# Fitting an antibody to a phage head closure protein

The surface covered by this antibody Fv combines exposed strands, a short helix and neighbouring loops. It belongs to a phage head closure protein from Bacillota, possibly one domain of it.

Target: MFNKIIQLISIIYSKDSIGQQIKDYSYRKVYAKQKSIPQSEFFSAGQTDIKPSTVFIIRTGEYKGETMLLYNGVKYSIYRVYNTKNEMTEIYCEVRKGDK

Starting design: VH: QVQLTESGPGLVAPSQSLSITCTVSGFSLTDYEVHWVRQPPGKGLEWLVVILYDGDTSYNSALKSRLSISKDNSKSQVFLKMNSLQTDDTAMYYCARNYLMDYWGQGTTLTVSS VL: DIELTQSPATLSVTPGDSVSLSCRASQSVAVIIHWYQQKSHESPRLLIKYASQRMSGIPSRFSGSGSGTDFTLSINSVETEDFGMYFCQQNFIEPATFGGGTKLEIK

The two are predicted to dock like this:
Amino acid sequence: MFNKIIQLISIIYSKDSIGQQIKDYSYRKVYAKQKSIPQSEFFSAGQTDIKPSTVFIIRTGEYKGETMLLYNGVKYSIYRVYNTKNEMTEIYCEVRKGDK
Amino acid sequence: QVQLTESGPGLVAPSQSLSITCTVSGFSLTDYEVHWVRQPPGKGLEWLVVILYDGDTSYNSALKSRLSISKDNSKSQVFLKMNSLQTDDTAMYYCARNYLMDYWGQGTTLTVSS
Amino acid sequence: DIELTQSPATLSVTPGDSVSLSCRASQSVAVIIHWYQQKSHESPRLLIKYASQRMSGIPSRFSGSGSGTDFTLSINSVETEDFGMYFCQQNFIEPATFGGGTKLEIK
Repeated sequence: MFNKIIQLISIIYSKDSIGQQIKDYSYRKVYAKQKSIPQSEFFSAGQTDIKPSTVFIIRTGEYKGETMLLYNGVKYSIYRVYNTKNEMTEIYCEVRKGDK
Repeated sequence: QVQLTESGPGLVAPSQSLSITCTVSGFSLTDYEVHWVRQPPGKGLEWLVVILYDGDTSYNSALKSRLSISKDNSKSQVFLKMNSLQTDDTAMYYCARNYLMDYWGQGTTLTVSS
Repeated sequence: DIELTQSPATLSVTPGDSVSLSCRASQSVAVIIHWYQQKSHESPRLLIKYASQRMSGIPSRFSGSGSGTDFTLSINSVETEDFGMYFCQQNFIEPATFGGGTKLEIK
């Protein structure tokens, strides 16, 4: 069951009153399942300082190319997007360093 | 100690089928995914297919109708089959380990010619 | 599918020159760009993972930078063993795709 809520994060660029570019974030709620990351994916990522990662499964149409997400107050970087056969998309995440 | 070795038929006539085997050592197919990538002579790299640690697969959509991939974990072998070969399928065929493709085989040449 | 556009197609240089190779993605791939070297008659070799992380055994004259859509591989003081093809690859969003390559050749 899709009983978790995540927020997919998009970057929005705009300009301030003097024409300088500023960066804002847009958050979009989607329902998700959460699953444990397999040991082989840890090796596959080739990570030297990866914290334990998580995988979220969402409906394929919900993913719009986002590179980050928020879950339970924690920002994650998305490092792999894999489409499963059942119109579902697996989103592989690691906790972001230096960002809240 | 990680090694991948491709073996295949070399020369095949048009309309025939290709079967290539990737034999691996130094790692388990239950821990790592394997990709197939091809390279036509003098040209760039084209990703074909992946088989994941759990046997799930994903195909290049342009070739999906002609490709199949399978593996035998106990024999450390990955199998690629391609049907309805055409002359533009002539290429070097590589298997590569891992999401990062950090180890590649030496490749096997396929020539499709009448 | 995410297209990767590499430029220039060919770089003709003398050993000792420094060069930069460009890879541009059709949409953001965050930092999920990897660089491969392929010498004549050899398999590709992974040089740099995640835009900037050199693989073990890769000389420090190779460096990578970029994020989002624009990425650069730099070679400081090209050596004779560096001539060959260079490909960028993304595997952020399936299917994995490769750039068309940049040929680094002796002038």

All structures and binding outcomes here are computed predictions, with no experimental affinity data behind them. Numbering is sequential along each chain. Binder residues carry VH or VL, and unprefixed residues are the target's. Each variant is made from, and compared with, the incumbent, the best design so far.

## VH Y99Q + VL I93L

VH Y99 rests against S44 and R80 and hydrogen-bonds to the Y79 backbone, while VL I93 touches Y63 and V81. What do glutamine and leucine do here?

Prediction: The pair is expected to hurt, so the incumbent stays. VH Q99 keeps only R80, and VL L93 only V81. Losing the ring or changing the branching may leave the surface less well filled.

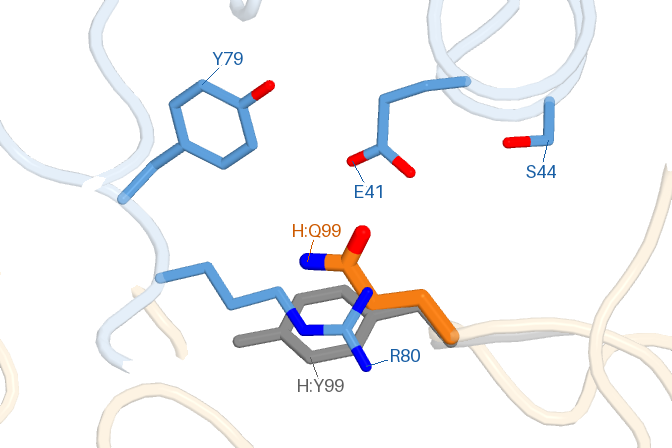
VH Y99Q near E41, S44, Y79 and R80, with the old side chain gray, the new one orange and target residues blue. Throughout, dashed lines are the polar contacts of just the one model drawn; some don't hold up in repeat predictions, and the text doesn't count them.

## VH L52Y + VL K49H

VH L52 lies against Y82, and the framework residue VL K49 has no lasting target contact. How do two new rings fare?

Prediction: Little change is expected, and the incumbent remains. VH Y52 still meets Y82 and VL H49 reaches T48, but VH Y99 loses its backbone hydrogen bond. Gains and losses may cancel.

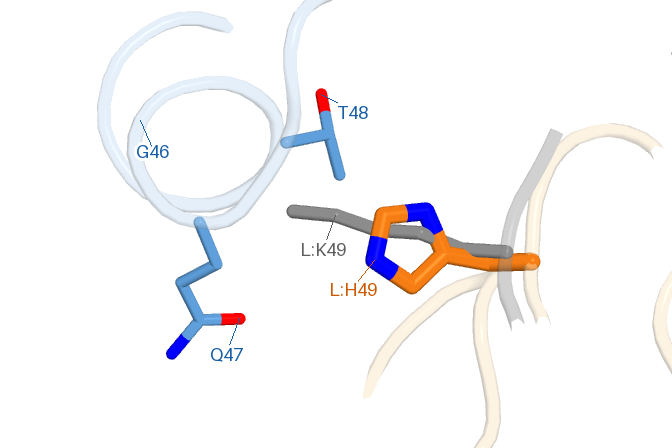
VL K49H beside G46, Q47 and T48.

## VH Y53K + VH N98R

VH Y53 leans on P38, and VH N98 hydrogen-bonds to S44. What happens when both become long and positively charged?

Prediction: This variant is predicted to bind far worse and is dropped. Its placement is unreliable, so no new contacts can be read. Added positive charge may suit a surface bearing K35 and R80 poorly.

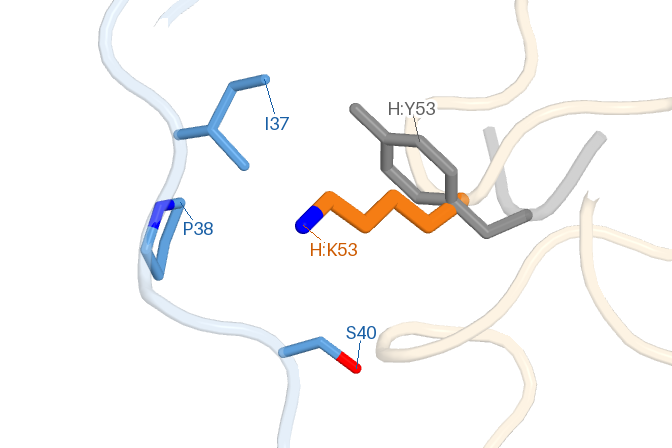
VH Y53K with I37, P38 and S40.

## VH Y32I + VH D56L

VH Y32 contacts F43, and VH D56 hydrogen-bonds to Y82. Can aliphatic side chains stand in?

Prediction: These replacements are expected to hurt and are not kept. VH I32 only grazes S44, and VH L56 brushes K35, T84 and E90. An aromatic contact and a hydrogen bond seem to go with little in return, and leucine lands among polar neighbours.

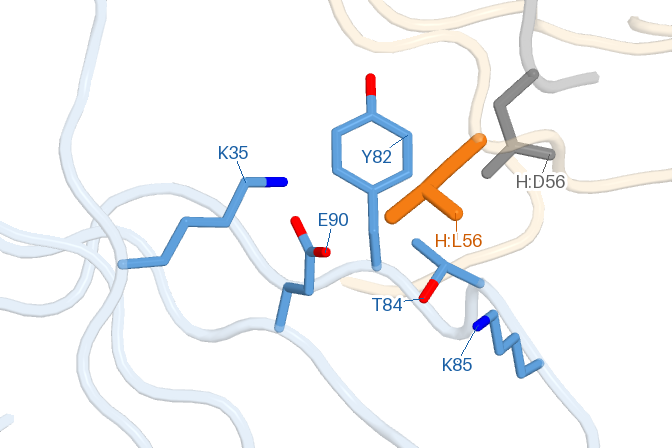
VH D56L among K35, Y82, T84, K85 and E90.

## VH S58A + VL A30P

VH S58 touches Y82, and VL A30 touches T67. What follows from removing a hydroxyl and stiffening a loop?

Prediction: Binding is expected to stay about level, leaving the incumbent in place. Both new residues keep the old partners, which may explain the tolerance. Elsewhere, gains include a salt bridge from VH D54 to K35, while VH Y99 loses its bond to Y79.

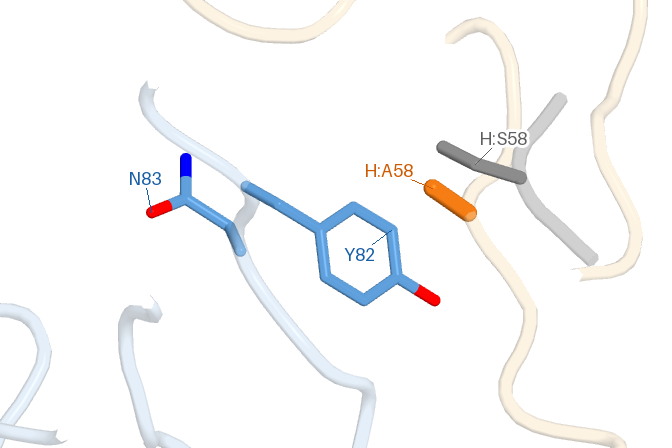
VH S58A next to Y82 and N83.

## VL F92Y + VL E94G

VL F92 covers T67, I78 and Y79, and VL E94 touches Y82. Both form backbone hydrogen bonds with V81. What comes of adding a hydroxyl to one and stripping the other's side chain?

Prediction: No clear difference is expected, so neither is kept. The pose shifts. VL Y92 bonds to the G65 and E66 backbones but leaves Y79, while VL G94 loses its backbone bond and merely skims V81 and N83. This looks like an even trade.

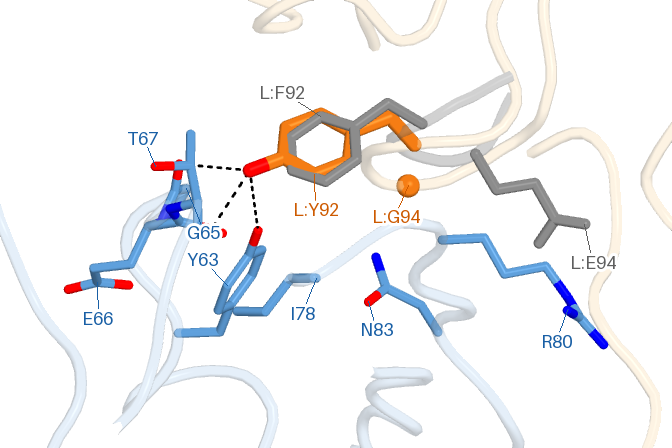
VL F92Y + VL E94G with Y63, G65, E66, T67, I78, R80 and N83.

## VH Y99L + VL A30Q

VH Y99 meets S44, R80 and the Y79 backbone, and VL A30 sits by T67. How do leucine and glutamine compare?

Prediction: The variant is predicted to bind worse and is set aside. Its position on the target is uncertain. Leucine lacks both a ring and a hydrogen-bonding side chain, which may matter beside R80, though VL Q30 could also contribute.

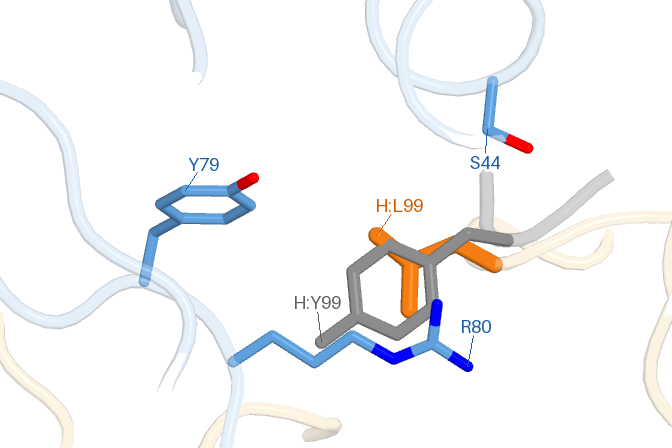
VH Y99L near S44, Y79 and R80.

## VH D31Q + VL E94P

VH D31 hydrogen-bonds through its backbone to S40. VL E94 bonds to the V81 backbone and touches Y82. What is the effect of exchanging both acids for neutral residues?

Prediction: The pair is expected to help and becomes the incumbent. VH Q31 meets F43, and VL P94 settles against V81 and N83. Proline cannot donate a backbone hydrogen bond, but may hold the loop in a fitting shape. VH E33 also no longer sits close to the like-charged E41. Either replacement could be responsible.

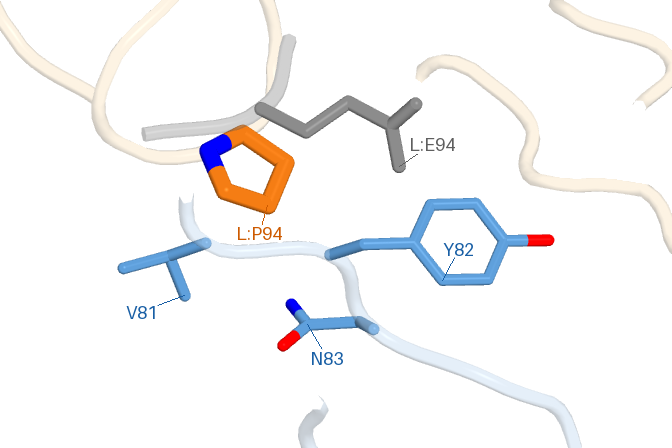
VL E94P with V81, Y82 and N83.

## VH Y32F + VH Y99H

VH Y32 touches F43. VH Y99 now hydrogen-bonds to E41 while resting on S44 and R80. What if both tyrosines give way to other rings?

Prediction: This variant is predicted to bind better, and both replacements carry forward. In a shifted pose, VH F32 meets S40, and VH H99 lies against Y79 and R80, hydrogen-bonding to the latter. VH E33 gains a bond to Y82 as VH D56 loses one. A compact polar ring may fit beside R80 especially well, although the credit cannot be divided.

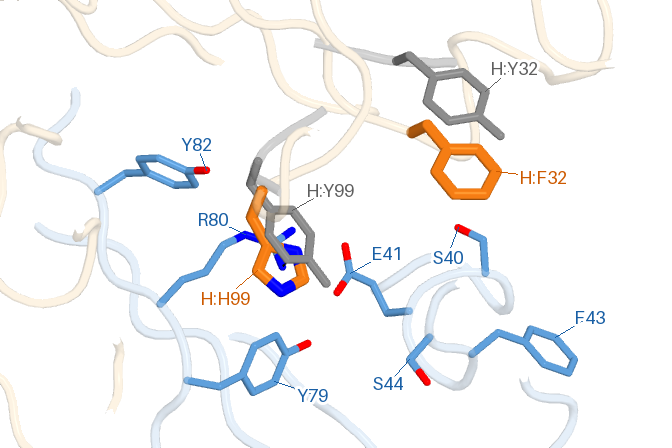
VH Y99H + VH Y32F with S40, E41, F43, S44, Y79, R80 and Y82.

## VL N91Q + VL P94Y

VL N91 shares a backbone hydrogen bond with V81, and VL P94 contacts V81, Y82 and N83. How does the loop take two larger side chains?

Prediction: They are expected to hurt greatly, and the incumbent holds. VL Y94 bonds to R80 and the V81 backbone, but VL Q91 only brushes Y79 and R80. VH E33 and VH H35 lose their bonds to Y82, suggesting that the added bulk disturbs the heavy chain's grip.

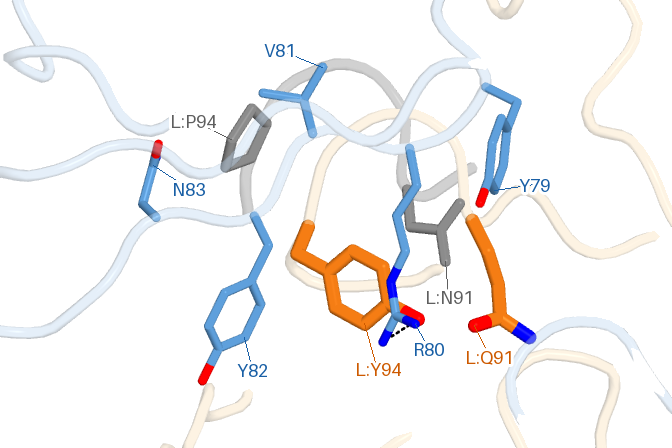
VL P94Y + VL N91Q with Y79, R80, V81, Y82 and N83.

## VH D56T + VL Y50L

VH D56 forms a salt bridge with K35, though it also lies near the acidic E90. VL Y50 rests on Y79. What do threonine and leucine bring?

Prediction: Much worse binding is predicted, so both are discarded. No dependable arrangement emerges. The cost may come from the missing charge pair, the missing ring, or both.

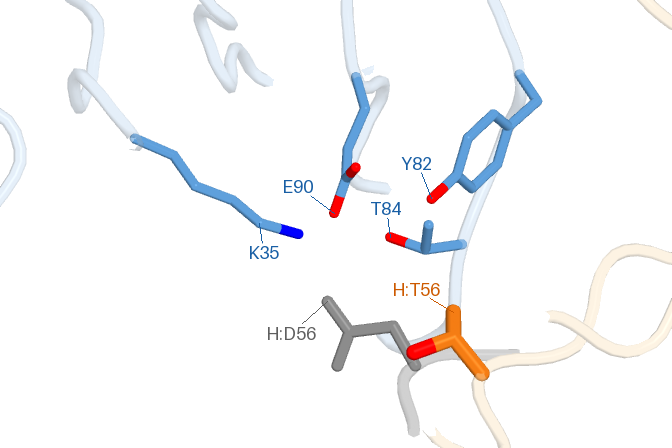
VH D56T among K35, Y82, T84 and E90.

## VH E33Y + VL Y50V

VH E33 pairs with R80 and hydrogen-bonds to Y82, despite lying near E41. VL Y50 contacts Y79. What happens when the first gains a ring and the second loses one?

Prediction: The combination is expected to hurt badly and is not kept. The complex is too uncertain to show contacts. Tyrosine may crowd the space beside Y82, while valine offers less reach and surface.

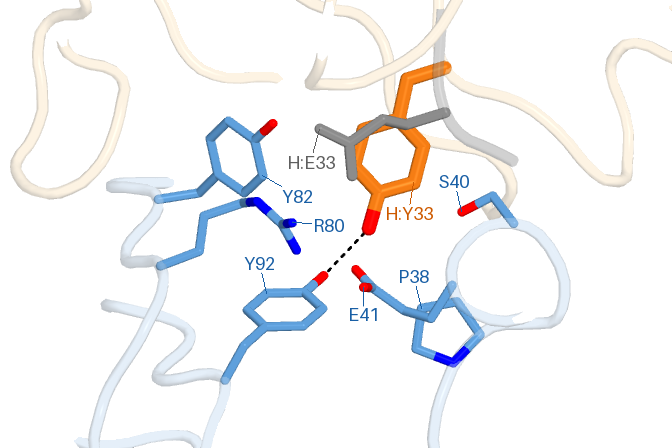
VH E33Y with P38, S40, E41, R80, Y82 and Y92.

## VH Y53K + VH D56T

VH Y53 now spans K35, S36, I37, P38 and Y92, bonding to the S36 backbone. VH D56 pairs with K35. How do these previously tried replacements behave together?

Prediction: The variant is predicted to bind far worse, and the incumbent stays. Its docking is unresolved. Adding a lysine near K35 while removing an acid could turn attraction into repulsion, besides sacrificing a broad ring contact.

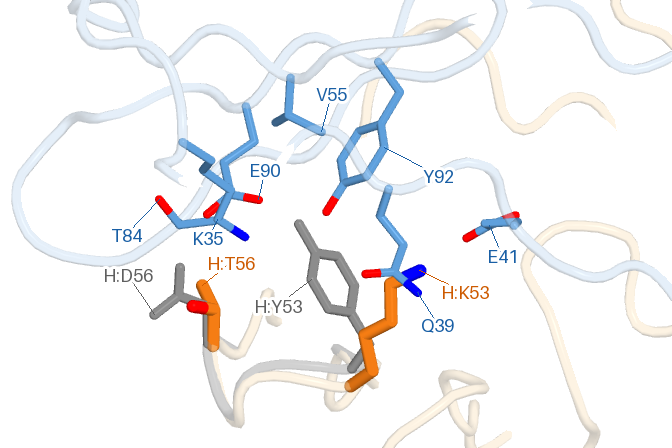
VH Y53K + VH D56T with K35, Q39, E41, V55, T84, E90 and Y92.

## VH Q31D + VH H99Y

VH Q31 hydrogen-bonds to S40, and VH H99 touches Y79 and bonds to R80. What does restoring both starting residues do?

Prediction: The reversal is expected to hurt sharply and is dropped. VH D31 meets F43 instead of S40. VH Y99 contacts E41, S44 and R80 without the hydrogen bond. This supports glutamine and histidine as a pair, without separating their roles.

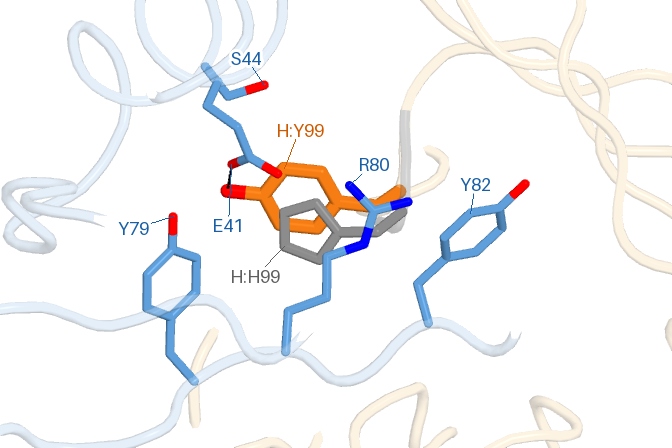
VH H99Y near E41, S44, Y79, R80 and Y82.

## VL A30L + VL Q53T

VL A30 only grazes T67, and VL Q53 has no persistent target contact. What do leucine and threonine do at these margins?

Prediction: They are expected to help, giving a new incumbent. VL T53 fits against Q47 and T48, while VL L30 lightly brushes T67 and I78. VH D56 gains a bond to T84, although losses include the salt bridge from VH E33 to R80. Threonine's close fit to the loop is a plausible contributor, but is not isolated.

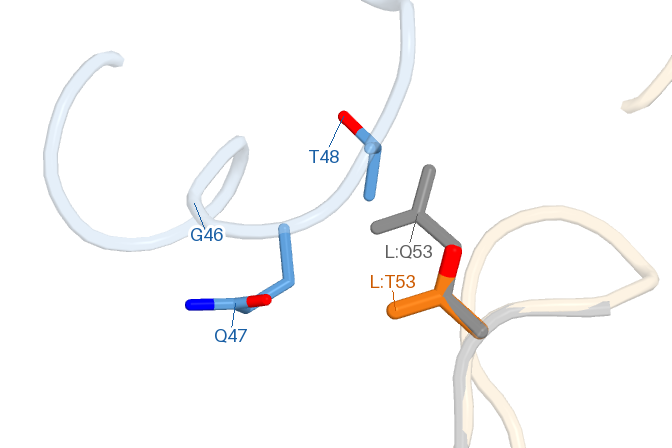
VL Q53T beside G46, Q47 and T48, with the old binder laid onto the new pose.

## VH F32R + VH L52E

VH F32 rests on S40, and VH L52 on Y82. What happens when these nonpolar contacts become charged?

Prediction: Far worse binding is predicted, so the incumbent is unchanged. The variant cannot be placed with confidence. Burying charges at these contacts is probably costly, particularly against Y82, where leucine and tyrosine have both been accommodated.

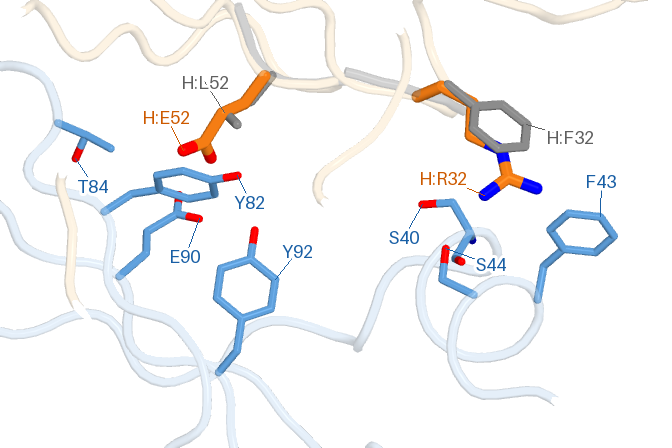
VH L52E + VH F32R with S40, F43, S44, Y82, T84, E90 and Y92, the variant laid onto the earlier design's pose.

## VH D54S + VH S58T

VH D54 forms a salt bridge with K35 and lies near E90. VH S58 touches Y82 and bonds to the N83 backbone. How much do two modest replacements matter?

Prediction: They are expected to hurt substantially and are not carried forward. VH S54 loses steady contact. VH T58 keeps the N83 bond but leaves Y82, and VH D56 loses its bonds to T84 and K85. The lost charge pair and a disturbed loop are both plausible causes.

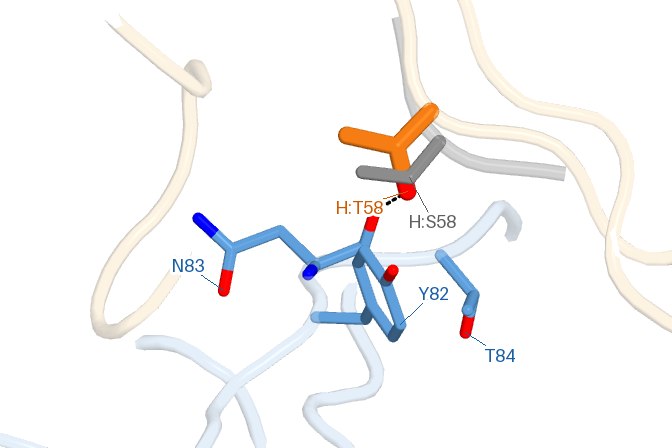
VH S58T next to Y82, N83 and T84.

## VH S58K + VL Y50L

VH S58 contacts Y82 and the N83 backbone, while VL Y50 now covers T48 and I50. How do lysine and leucine fare?

Prediction: This variant is predicted to bind much worse, and the incumbent stands. Its pose is in doubt. Lysine may be too long for a site that has accepted serine and alanine, and leucine may not replace the ring's coverage.

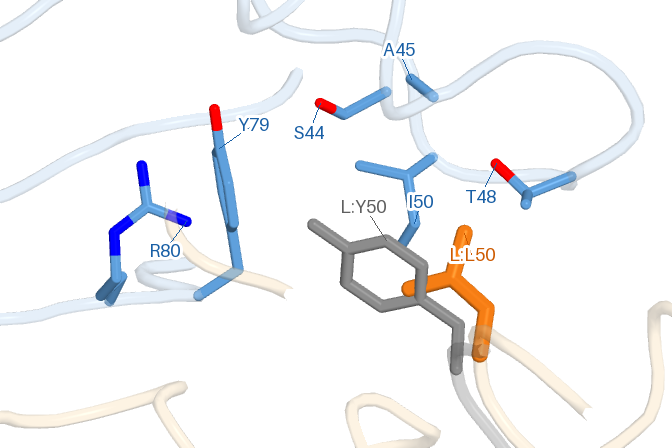
VL Y50L with S44, A45, T48, I50, Y79 and R80, the variant laid onto the earlier design's pose.

## The resulting design

The best design overall carries VH D31Q + VH Y32F + VH Y99H + VL A30L + VL Q53T + VL E94P. It is predicted to bind far better than the start, with a confidently modelled interface.

Final design: VH: QVQLTESGPGLVAPSQSLSITCTVSGFSLTQFEVHWVRQPPGKGLEWLVVILYDGDTSYNSALKSRLSISKDNSKSQVFLKMNSLQTDDTAMYYCARNHLMDYWGQGTTLTVSS VL: DIELTQSPATLSVTPGDSVSLSCRASQSVLVIIHWYQQKSHESPRLLIKYASTRMSGIPSRFSGSGSGTDFTLSINSVETEDFGMYFCQQNFIPPATFGGGTKLEIK

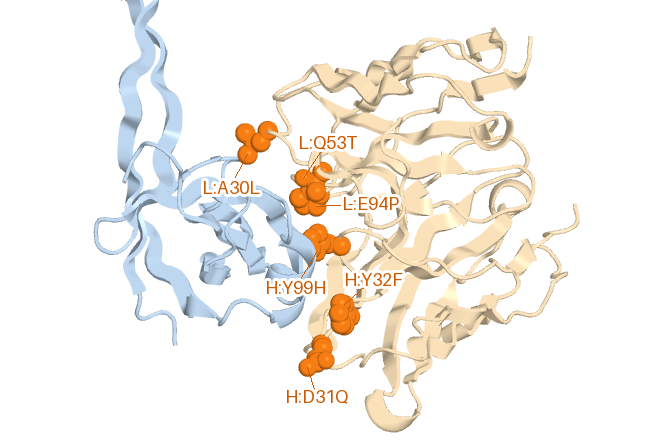
The whole final complex, with the target pale blue, the binder pale orange and side chains that differ from the start as orange spheres.

## What this target wants

The predictions favor close enclosure of Y82 by VH E33, VH H35, VH V50, VH L52 and a small residue at VH 58. Beside it, they favor a compact polar ring at VH 99, where histidine bonds to E41 and R80. Along the strand, VL F92 covers I78 and Y79 and bonds to the V81 backbone, with proline favored at VL 94.

Around K35 and T84, the favored arrangement keeps aromatic VH Y53 and acidic VH D54 and VH D56. At the helix, VH Q31 and VH F32 meet S40, and VH N98 bonds to S44. The loop around T48 is met by a ring at VL 50 and threonine at VL 53.

The predictions discourage positive charge at VH 32, 53, 58 or 98, an acid at VH 52, aliphatic replacements at VH 99 or VL 50, and extra bulk at VH 33, VL 91 or VL 94. Every replacement was tried with a partner, so these preferences are inferences from pairs.